The target is a LysR family transcriptional regulator from Pseudomonas viridiflava.

Target sequence: MINHPQHKKYFAMRRLNLNHLHTFSLVIAHGSFSAAAERLHLTQPAVSLQVRQLEDQLNLRLIERVGKRLKPTSAGGALLQHISRTAAVVEDTLL

Starting nanobody, numbered sequentially along the chain: EVQLVESGGGLVQPGGSLRLSCAASGFPFEYFRMSWVRQAPGKGLEWVSYILPKGDYTNYADSVKGRFTISRDNSKNTLYLQMNSLRAEDTASYYCARMEYFFNSFDVWGQGTLVTVSS

Here is the predicted structure of the unmutated complex.
């Protein structure tokens, strides 16, 4: 019986590391890996590694550089919008 | 450089209307929740309203519900607050603020614009 890798990939994509998601959001919010690293009290290579690990887990690029600006990719933008909606639901419950 | 710049404040009579604007720059505005927060003279900060990145959901403090409308134009990187039926207790400096993703907090603030509601 052969275990199909695609089935395991689907399950892995549903268990996101919240610390890596937070790091990704800070890179976008501060416009650079180094600024996010300063905010997190991490080195810039550590921040870059966390984002790359998230991208590898999802098999998606989440950040692109357009000129001198960091922008989310289409996939990165969708992820950020879902994070925002989830936060709003939790916050409205607490209000 | 990330910046938020409010405008549109001024003196208005009770029952009047004002529209505040907040010009955003230096970040991808369309991916961030935004808020209005106000501070009456000598008082603490009071959250007024927030809006989701797409503008498809909003929420308001009870004190302003039905009178204030938050909106955004992502093509212009601009946040708005339409204030109707203004009261003396609405007198405050109004701040545009960018919301953090994972915490109910604000990481970028504008300089504020003063709204005075007085006869």
């Amino acid at each position: 019986m052969i275990n199909h890798p695609q089935h395991k990939k689907y399950f892995a994509m549903r268990r996101l590391n919240l610390n890596h998601l937070h790091t990704f959001s800070l890179v976008i919010a501060h416009g650079s890996f180094s600024a996010a690293a300063e905010r997190l009290h991490l080195t810039q290579p550590a921040v870059s590694l966390q984002v790359r690990q998230l991208e590898d887990q999802l098999n998606l690029r989440l950040i692109e550089r357009v000129g001198k600006r960091l922008k989310p990719t289409s996939a990165g933008g969708a992820l950020l919008q879902h994070i925002s909606r989830t936060a709003a639901v939790v916050e409205d419950t607490l209000l | 450089e990330v910046q938020l710049v409010e405008s549109g404040g001024g003196l208005v009579q009770p029952g009047g209307s004002l529209r505040l604007s907040c010009a955003a720059s230096g970040f991808p505005f369309e991916y961030f929740r935004m808020s209005w927060v106000r501070q009456a003279p000598g008082k603490g900060l009071e959250w007024v309203s927030y809006i989701l990145p797409k503008g498809d959901y909003t929420n308001y403090a009870d004190s302003v519900k039905g009178r204030f409308t938050i909106s955004r134009d992502n093509s212009k990187n601009t946040l708005y607050l339409q204030m109707n039926s203004l009261r003396a207790e609405d007198t405050a400096s109004y701040y545009c603020a960018r919301m953090e993703y994972f915490f109910n907090s604000f990481d970028v603030w504008g300089q504020g614009t003063l709204v005075t509601v007085s006869s």

All structures and binding outcomes described here come from computation, not measurement.

Problem. The nanobody's Asp56, in CDR2, forms a salt bridge with target Arg85, and its Phe102, in CDR3, lies against target Leu21, His22 and Ile83. How does the mutant Asp56Tyr with Phe102Ser compare with the starting design?

Solution. The predicted effect is strongly negative, and the mutant cannot be placed reliably on the target. Losing either a charge pair or a large hydrophobic side chain could be responsible. The starting sequence remains the working design.

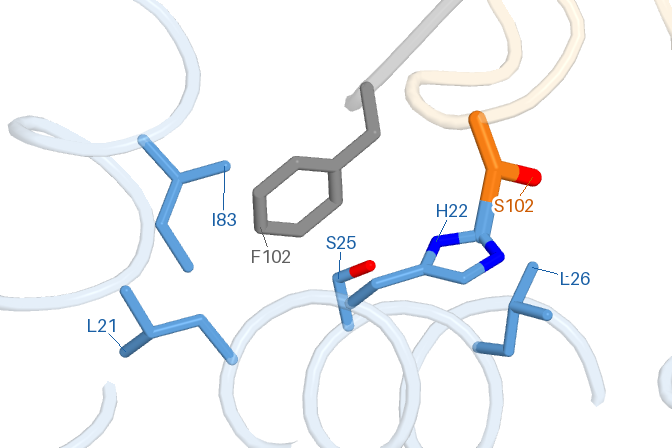
Binder Phe102Ser near target Leu21, His22 and Ile83, with the old side chain gray, the new one orange and target residues blue. Dashes in these pictures mark polar contacts in a single prediction; a bond that most other predictions lack is treated as absent in the text.

Problem. Binder Glu100, in CDR3, forms a salt bridge with target Arg39. What does Glu100Val do?

Solution. It is predicted to strengthen binding. Valine gives up the bridge and settles against Ser25, Leu26 and Ala29 on a target helix, while the binder's Glu30 backbone gains a hydrogen bond to target Gln81. A compact nonpolar group probably suits this patch better than a carboxylate. This mutant becomes the working design.

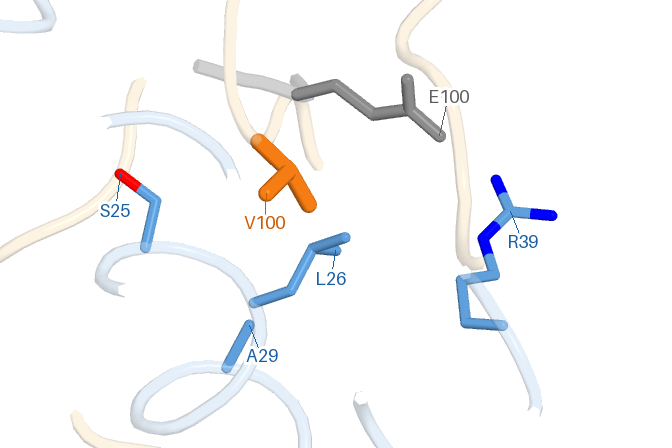
Binder Glu100Val with target Ser25, Leu26, Ala29 and Arg39.

Problem. Binder Tyr31, in CDR1, covers target Pro72, Gly77 and Leu80, and binder Asp107, in CDR3, hydrogen-bonds to target His30. What follows from Tyr31Asp with Asp107Glu?

Solution. The mutant is inferior by the score and is set aside. Asp31 keeps Leu80 and hydrogen-bonds to target Gln81, but leaves Pro72 and Gly77. Glu107 keeps its bond and adds a salt bridge with target Arg39. The new polar contacts may not repay the loss of the ring.

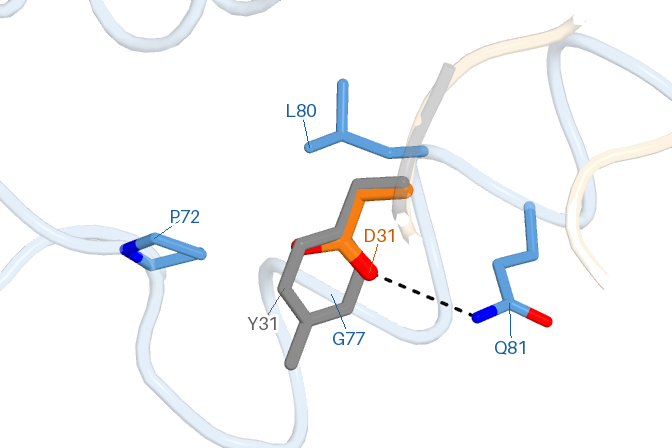
Binder Tyr31Asp with target Pro72, Gly77, Leu80 and Gln81.

Problem. Binder Phe32, in CDR1, rests on target Ile28 and Ala29, and binder Val100 on target Ser25, Leu26 and Ala29. How does Phe32Met with Val100Thr fare?

Solution. The pair is expected to reduce affinity sharply. Met32 reaches the same partners as before, but Thr100 has no lasting target contact. Threonine resembles valine with a hydroxyl in place of a methyl, so polarity at a nonpolar patch is a plausible cause, though methionine may contribute.

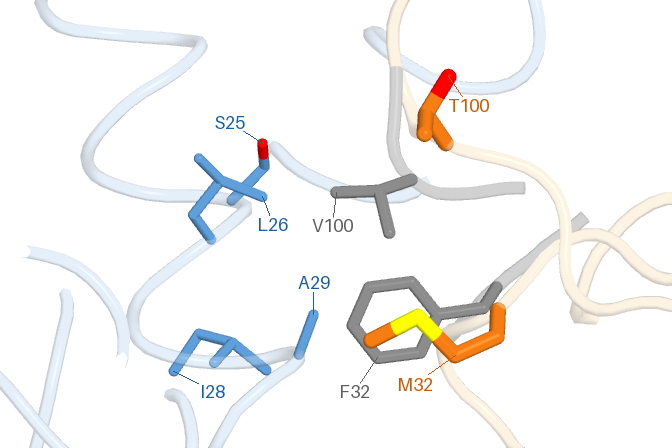
Binder Phe32Met and Val100Thr with target Ser25, Leu26, Ile28 and Ala29.

Problem. Binder Tyr57, in CDR2, hydrogen-bonds to target Asp92. Binder Arg98, in CDR3, touches target Ala29 and hydrogen-bonds to its backbone. Do Tyr57Phe and Arg98Lys change the prediction?

Solution. They are predicted to weaken binding. Both hydrogen bonds disappear: Phe57 only grazes Asp92, and Lys98 only grazes Ala29 and target His30. These conservative replacements remove a hydroxyl and a guanidinium group, and either may matter.

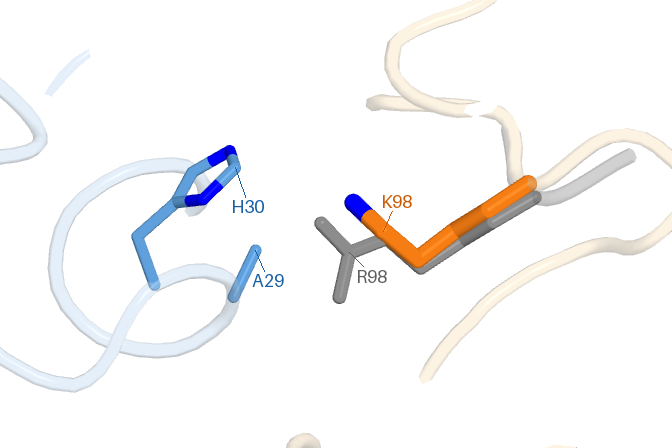
Binder Arg98Lys with target Ala29 and His30.

Problem. With binder Tyr31 still over target Pro72, Gly77 and Leu80, and binder Asp107 bonded to target His30, what comes of Tyr31Gln with Asp107Tyr?

Solution. By the score, this mutant is far inferior. No trustworthy bound arrangement emerges, so contacts cannot explain the result. Losing the ring at 31 and trading an acid for bulk at 107 are both possible causes.

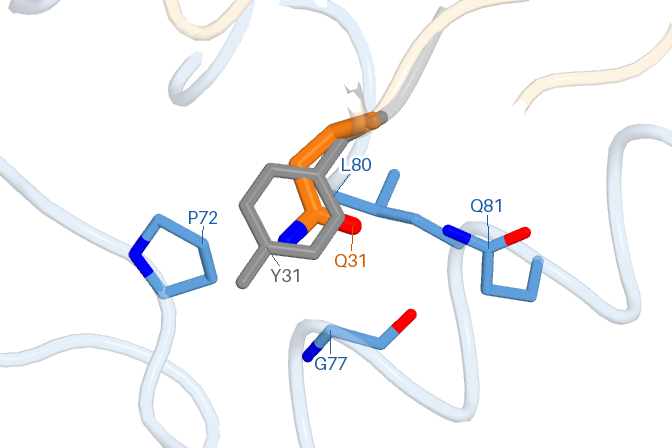
Binder Tyr31Gln with target Pro72, Gly77, Leu80 and Gln81.

Problem. Binder Asn59, in CDR2, hydrogen-bonds to target Asp92. Binder Tyr101, in CDR3, bonds to the backbone of target Leu18 and touches target Leu21, His22 and Ile83. What is the effect of Asn59Thr with Tyr101Ser?

Solution. The predicted effect is positive, and both replacements enter the working design. Thr59 makes no steady contact, while Ser101 hydrogen-bonds to His22. The neighboring binder Phe102 gains Leu18 and Leu21, suggesting that serine makes room for its ring. Neither replacement is tested alone, so the credit cannot be divided.

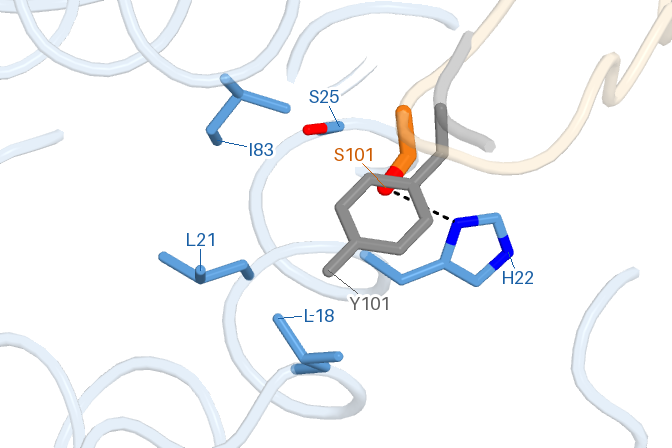
Binder Tyr101Ser with target Leu18, Leu21, His22, Ser25 and Ile83.

Problem. Binder Tyr31 lies over target Pro72, Gly77 and Leu80. What happens when Tyr31Phe removes its hydroxyl?

Solution. The predicted effect is about neutral, and tyrosine stays. Phenylalanine touches the same residues, which suggests that the ring matters and the hydroxyl is dispensable. Glycine has no side chain, so target Gly77 may offer a flat surface for either ring.

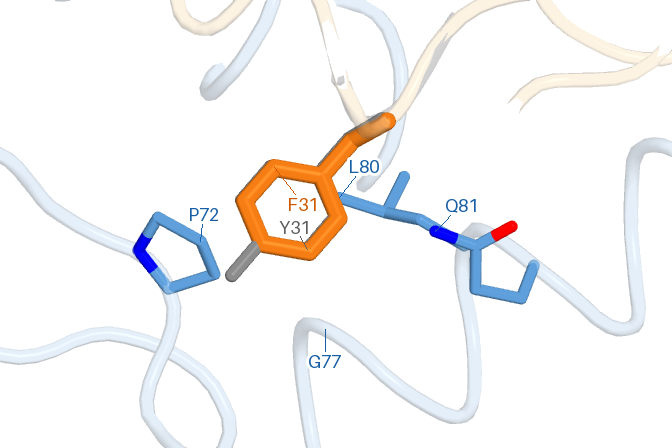
Binder Tyr31Phe with target Pro72, Gly77, Leu80 and Gln81.

Problem. Binder Phe102 now sits among target Leu18, Leu21, Ile83, Thr86 and Ala87, and binder Tyr31 keeps its patch around target Gly77. How does Tyr31Thr with Phe102Trp compare?

Solution. It is predicted to weaken binding greatly. Thr31 retains only target Leu80, whereas Trp102 keeps the phenylalanine's partners and adds target His22. The visible loss is at 31, although tryptophan could also crowd its site.

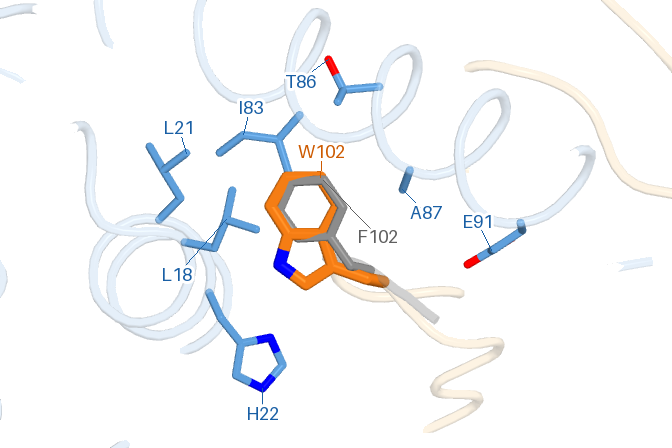
Binder Phe102Trp with target Leu18, Leu21, His22, Ile83, Thr86, Ala87 and Glu91.

Problem. Binder Phe102 spans target Leu18 and Leu21 on one side and Ile83, Thr86 and Ala87 on the other. What does Phe102Ile do?

Solution. A large reduction in affinity is expected. Isoleucine reaches only Leu18 and Thr86, and the backbones of binder Phe103 and Asn104 lose their hydrogen bonds to target Glu91. Hydrophobicity alone seems insufficient: the shorter, branched side chain probably underfills the site and shifts the loop.

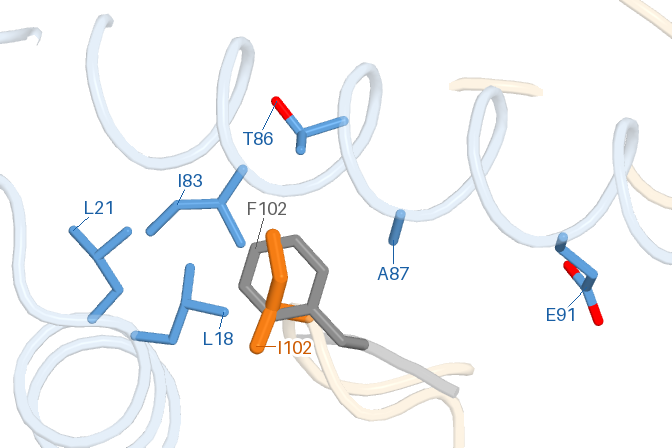
Binder Phe102Ile with target Leu18, Leu21, Ile83, Thr86, Ala87 and Glu91.

Problem. Binder Arg33, in CDR1, leans on target Ser84 and forms a salt bridge with target Glu91. How does Arg33Gly score?

Solution. It is far inferior. Glycine scarcely reaches Ser84, the bridge is gone, and the CDR3 backbone bonds to Glu91 vanish too. Arginine probably both offsets the glutamate's charge and holds it where the loop can bind it.

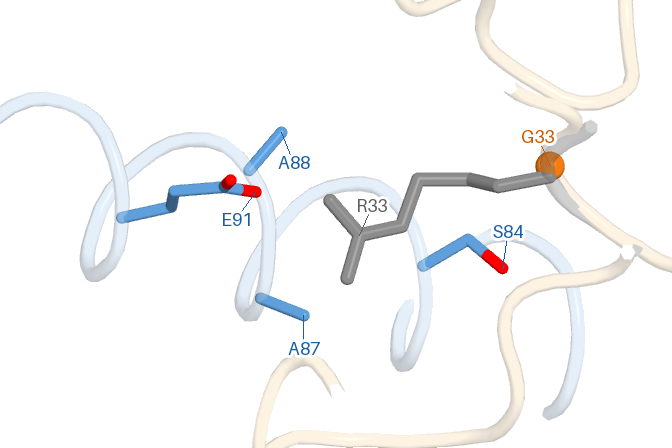
Binder Arg33Gly with target Ser84, Ala87, Ala88 and Glu91.

Problem. In the working design, binder Val100 touches target Ser25 and Leu26. What is predicted for Val100Tyr?

Solution. The predicted effect is strongly negative. Tyrosine keeps Leu26 but trades Ser25 for target His22, and may be too large to sit where valine does. Together with the glutamate and threonine results, this suggests a site for something small and nonpolar.

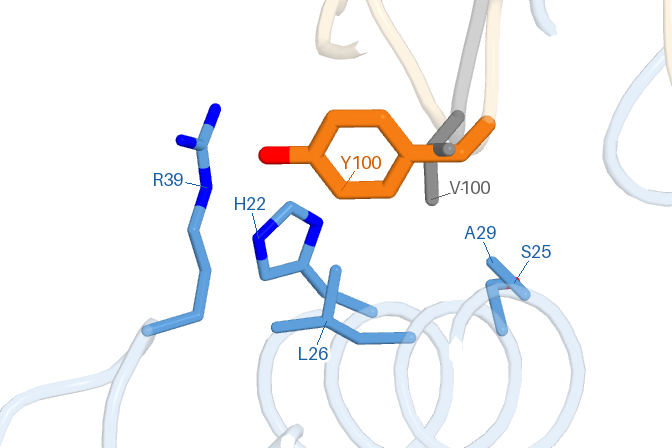
Binder Val100Tyr with target His22, Ser25, Leu26, Ala29 and Arg39.

Problem. Binder Tyr31 contacts target Pro72, Gly77 and Leu80. What does Tyr31Thr do on its own?

Solution. It is expected to reduce affinity greatly. Threonine again keeps only Leu80, apparently being too short to cover the patch. This replacement could by itself explain the earlier result with Phe102Trp, leaving tryptophan's own effect unknown.

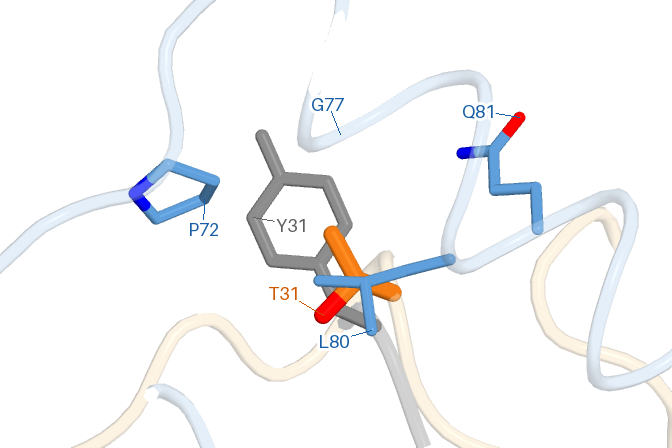
Binder Tyr31Thr with target Pro72, Gly77, Leu80 and Gln81.

Problem. Binder Tyr50, in CDR2, rests on target Ala88, and binder Phe102 occupies the site between target Leu21 and Ile83. How does Tyr50Glu with Phe102Leu fare?

Solution. The pair is predicted to weaken binding considerably. Glu50 brings a negative charge close to target Glu91, which loses its bonds to the CDR3 backbone, and Leu102 no longer reaches Leu21. Repulsion and a looser fit may both contribute.

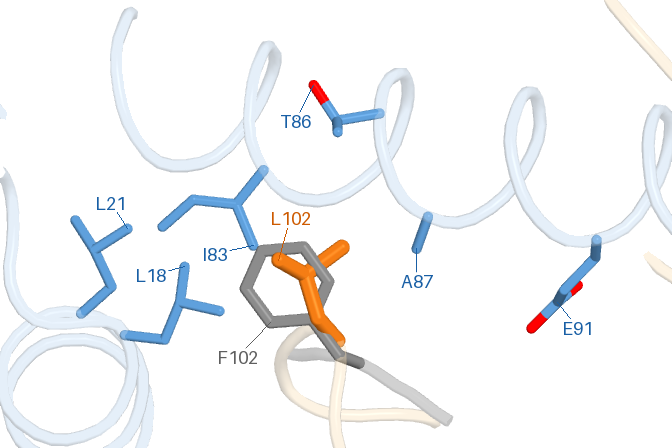
Binder Phe102Leu with target Leu18, Leu21, Ile83, Thr86, Ala87 and Glu91.

Problem. Binder Phe27, in CDR1, only brushes target Ala29, and binder Lys54, in CDR2, lies against target Gln81. What results from Phe27Pro with Lys54Gln?

Solution. The score is essentially unchanged, so the working design stands. Pro27 remains marginal, while Gln54 keeps Gln81 and adds a hydrogen bond to target Arg85. Both positions may be tolerant, unless opposing effects cancel.

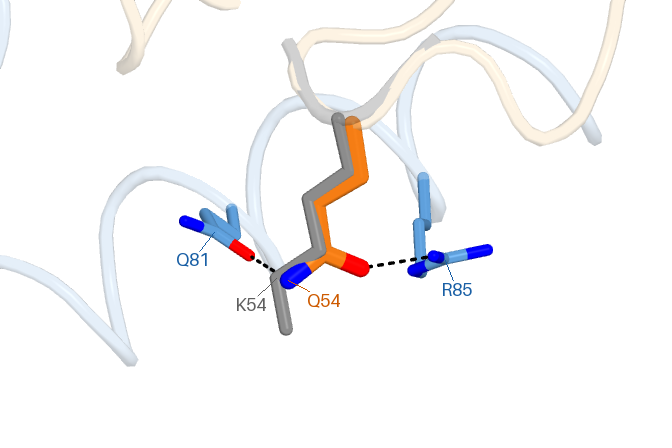
Binder Lys54Gln with target Gln81 and Arg85.

Problem. Binder Leu52, in CDR2, sits against target Ser84 and Arg85, with binder Lys54 nearby on target Gln81. What about Leu52Asn with Lys54Glu?

Solution. The predicted effect is large and negative, and the model finds no dependable placement. Making position 52 polar or reversing the charge at 54 might unsettle CDR2, but there are no contacts to check this against.

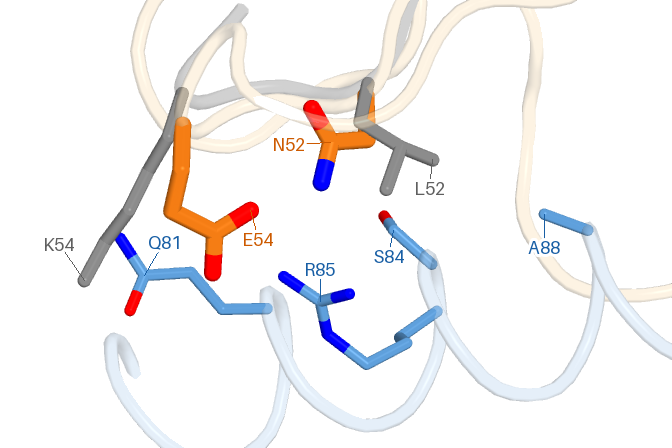
Binder Leu52Asn and Lys54Glu with target Gln81, Ser84, Arg85 and Ala88.

Problem. Binder Phe103 and Asn104, in CDR3, both hydrogen-bond to target Glu91 through their backbones. What do Phe103Gly and Asn104Arg do?

Solution. They are expected to enhance affinity, and both join the working design. Gly103 keeps the backbone bond, which needs no side chain. Arg104 forms a salt bridge with Glu91, and binder Tyr50 gains a hydrogen bond to it as well. Better charge pairing is a likely reason, and glycine's flexibility may help, but the two are not separated.

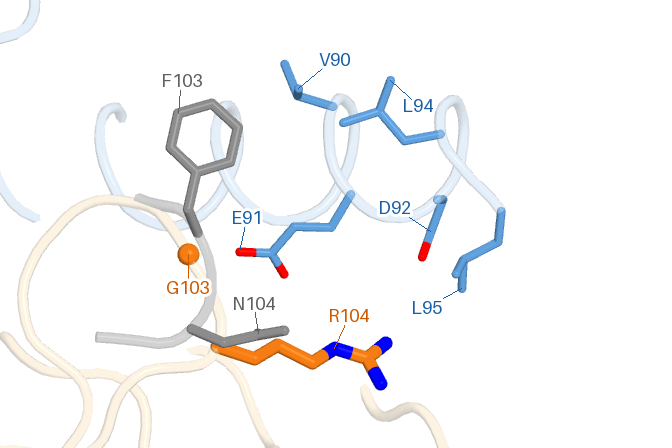
Binder Phe103Gly and Asn104Arg with target Val90, Glu91, Asp92, Leu94 and Leu95.

Problem. Binder Leu52 touches target Ser84 and Arg85, and binder Asp107 now both hydrogen-bonds to target His30 and pairs with target Arg39. How does Leu52Tyr with Asp107Glu compare?

Solution. The mutant is much inferior by the score. Tyr52 trades Ser84 for target Ala88, Glu107 keeps Arg39 but loses His30, and binder Tyr50 loses its bond to target Glu91. Either larger side chain may disturb a close fit.

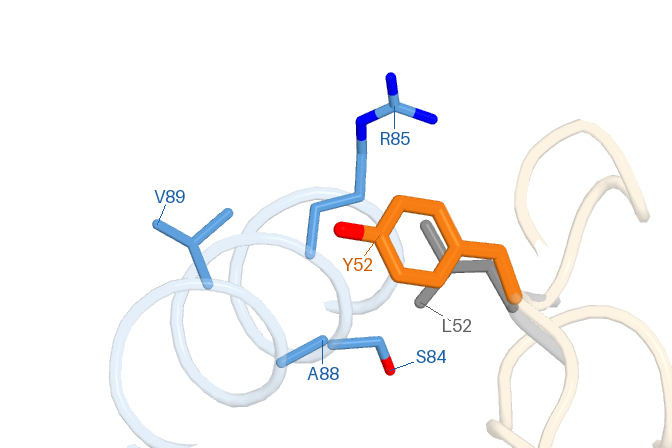
Binder Leu52Tyr with target Ser84, Arg85, Ala88 and Val89.

Problem. Binder Phe102 still contacts target Leu18, Leu21, Ile83, Thr86 and Ala87. What does Phe102Leu do alone?

Solution. It is predicted to weaken binding and is not kept. Leucine holds only Leu18 and Ala87, and binder Ser101 loses its hydrogen bond to target His22. Like isoleucine, it probably cannot fill the space that the ring occupies.

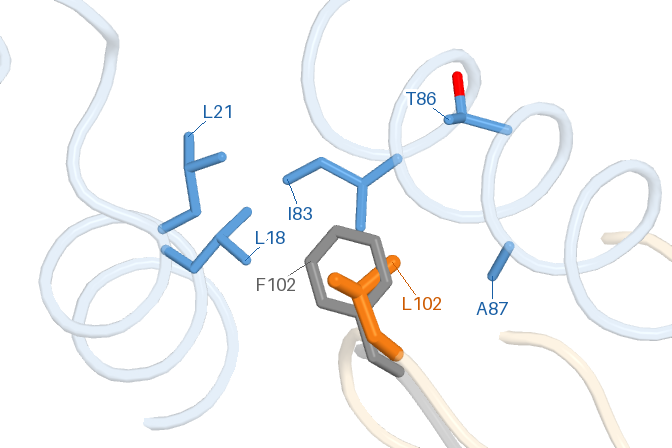
Binder Phe102Leu with target Leu18, Leu21, Ile83, Thr86 and Ala87.

The best design overall carries Asn59Thr, Glu100Val, Tyr101Ser, Phe103Gly and Asn104Arg. It is far superior to the start by the score, and its interface is predicted with confidence.

Final sequence: EVQLVESGGGLVQPGGSLRLSCAASGFPFEYFRMSWVRQAPGKGLEWVSYILPKGDYTTYADSVKGRFTISRDNSKNTLYLQMNSLRAEDTASYYCARMVSFGRSFDVWGQGTLVTVSS

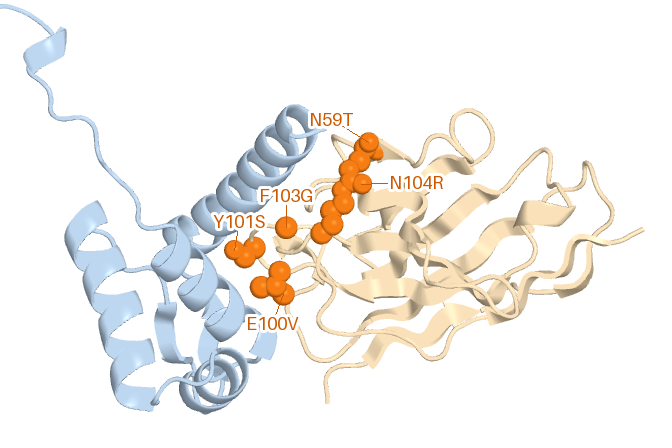
The final complex, with the target pale blue, the binder pale orange and the side chains that differ from the start as orange spheres.

Against this largely helical surface, the predictions favor nonpolar side chains of matching shape. Binder position 102 does best with phenylalanine among target Leu18, Leu21, Ile83, Thr86 and Ala87. Position 31 needs an aromatic ring, tyrosine or phenylalanine, over target Pro72, Gly77 and Leu80. Position 100 suits a compact valine against target Ser25, Leu26 and Ala29.

They also favor positive charges and hydrogen-bond donors around target Glu91, above all binder Arg33, supported by Arg104, Tyr50 and the Gly103 backbone. Evidence from paired replacements supports a small Ser101 beside target His22, and keeping binder Phe32, Leu52, Asp56, Tyr57, Arg98 and Asp107.

The predictions disfavor small or polar substitutes for the ring at 31, aliphatic ones at 102, bulk or charge at 100, loss of Arg33 and, less certainly, an acid facing target Glu91.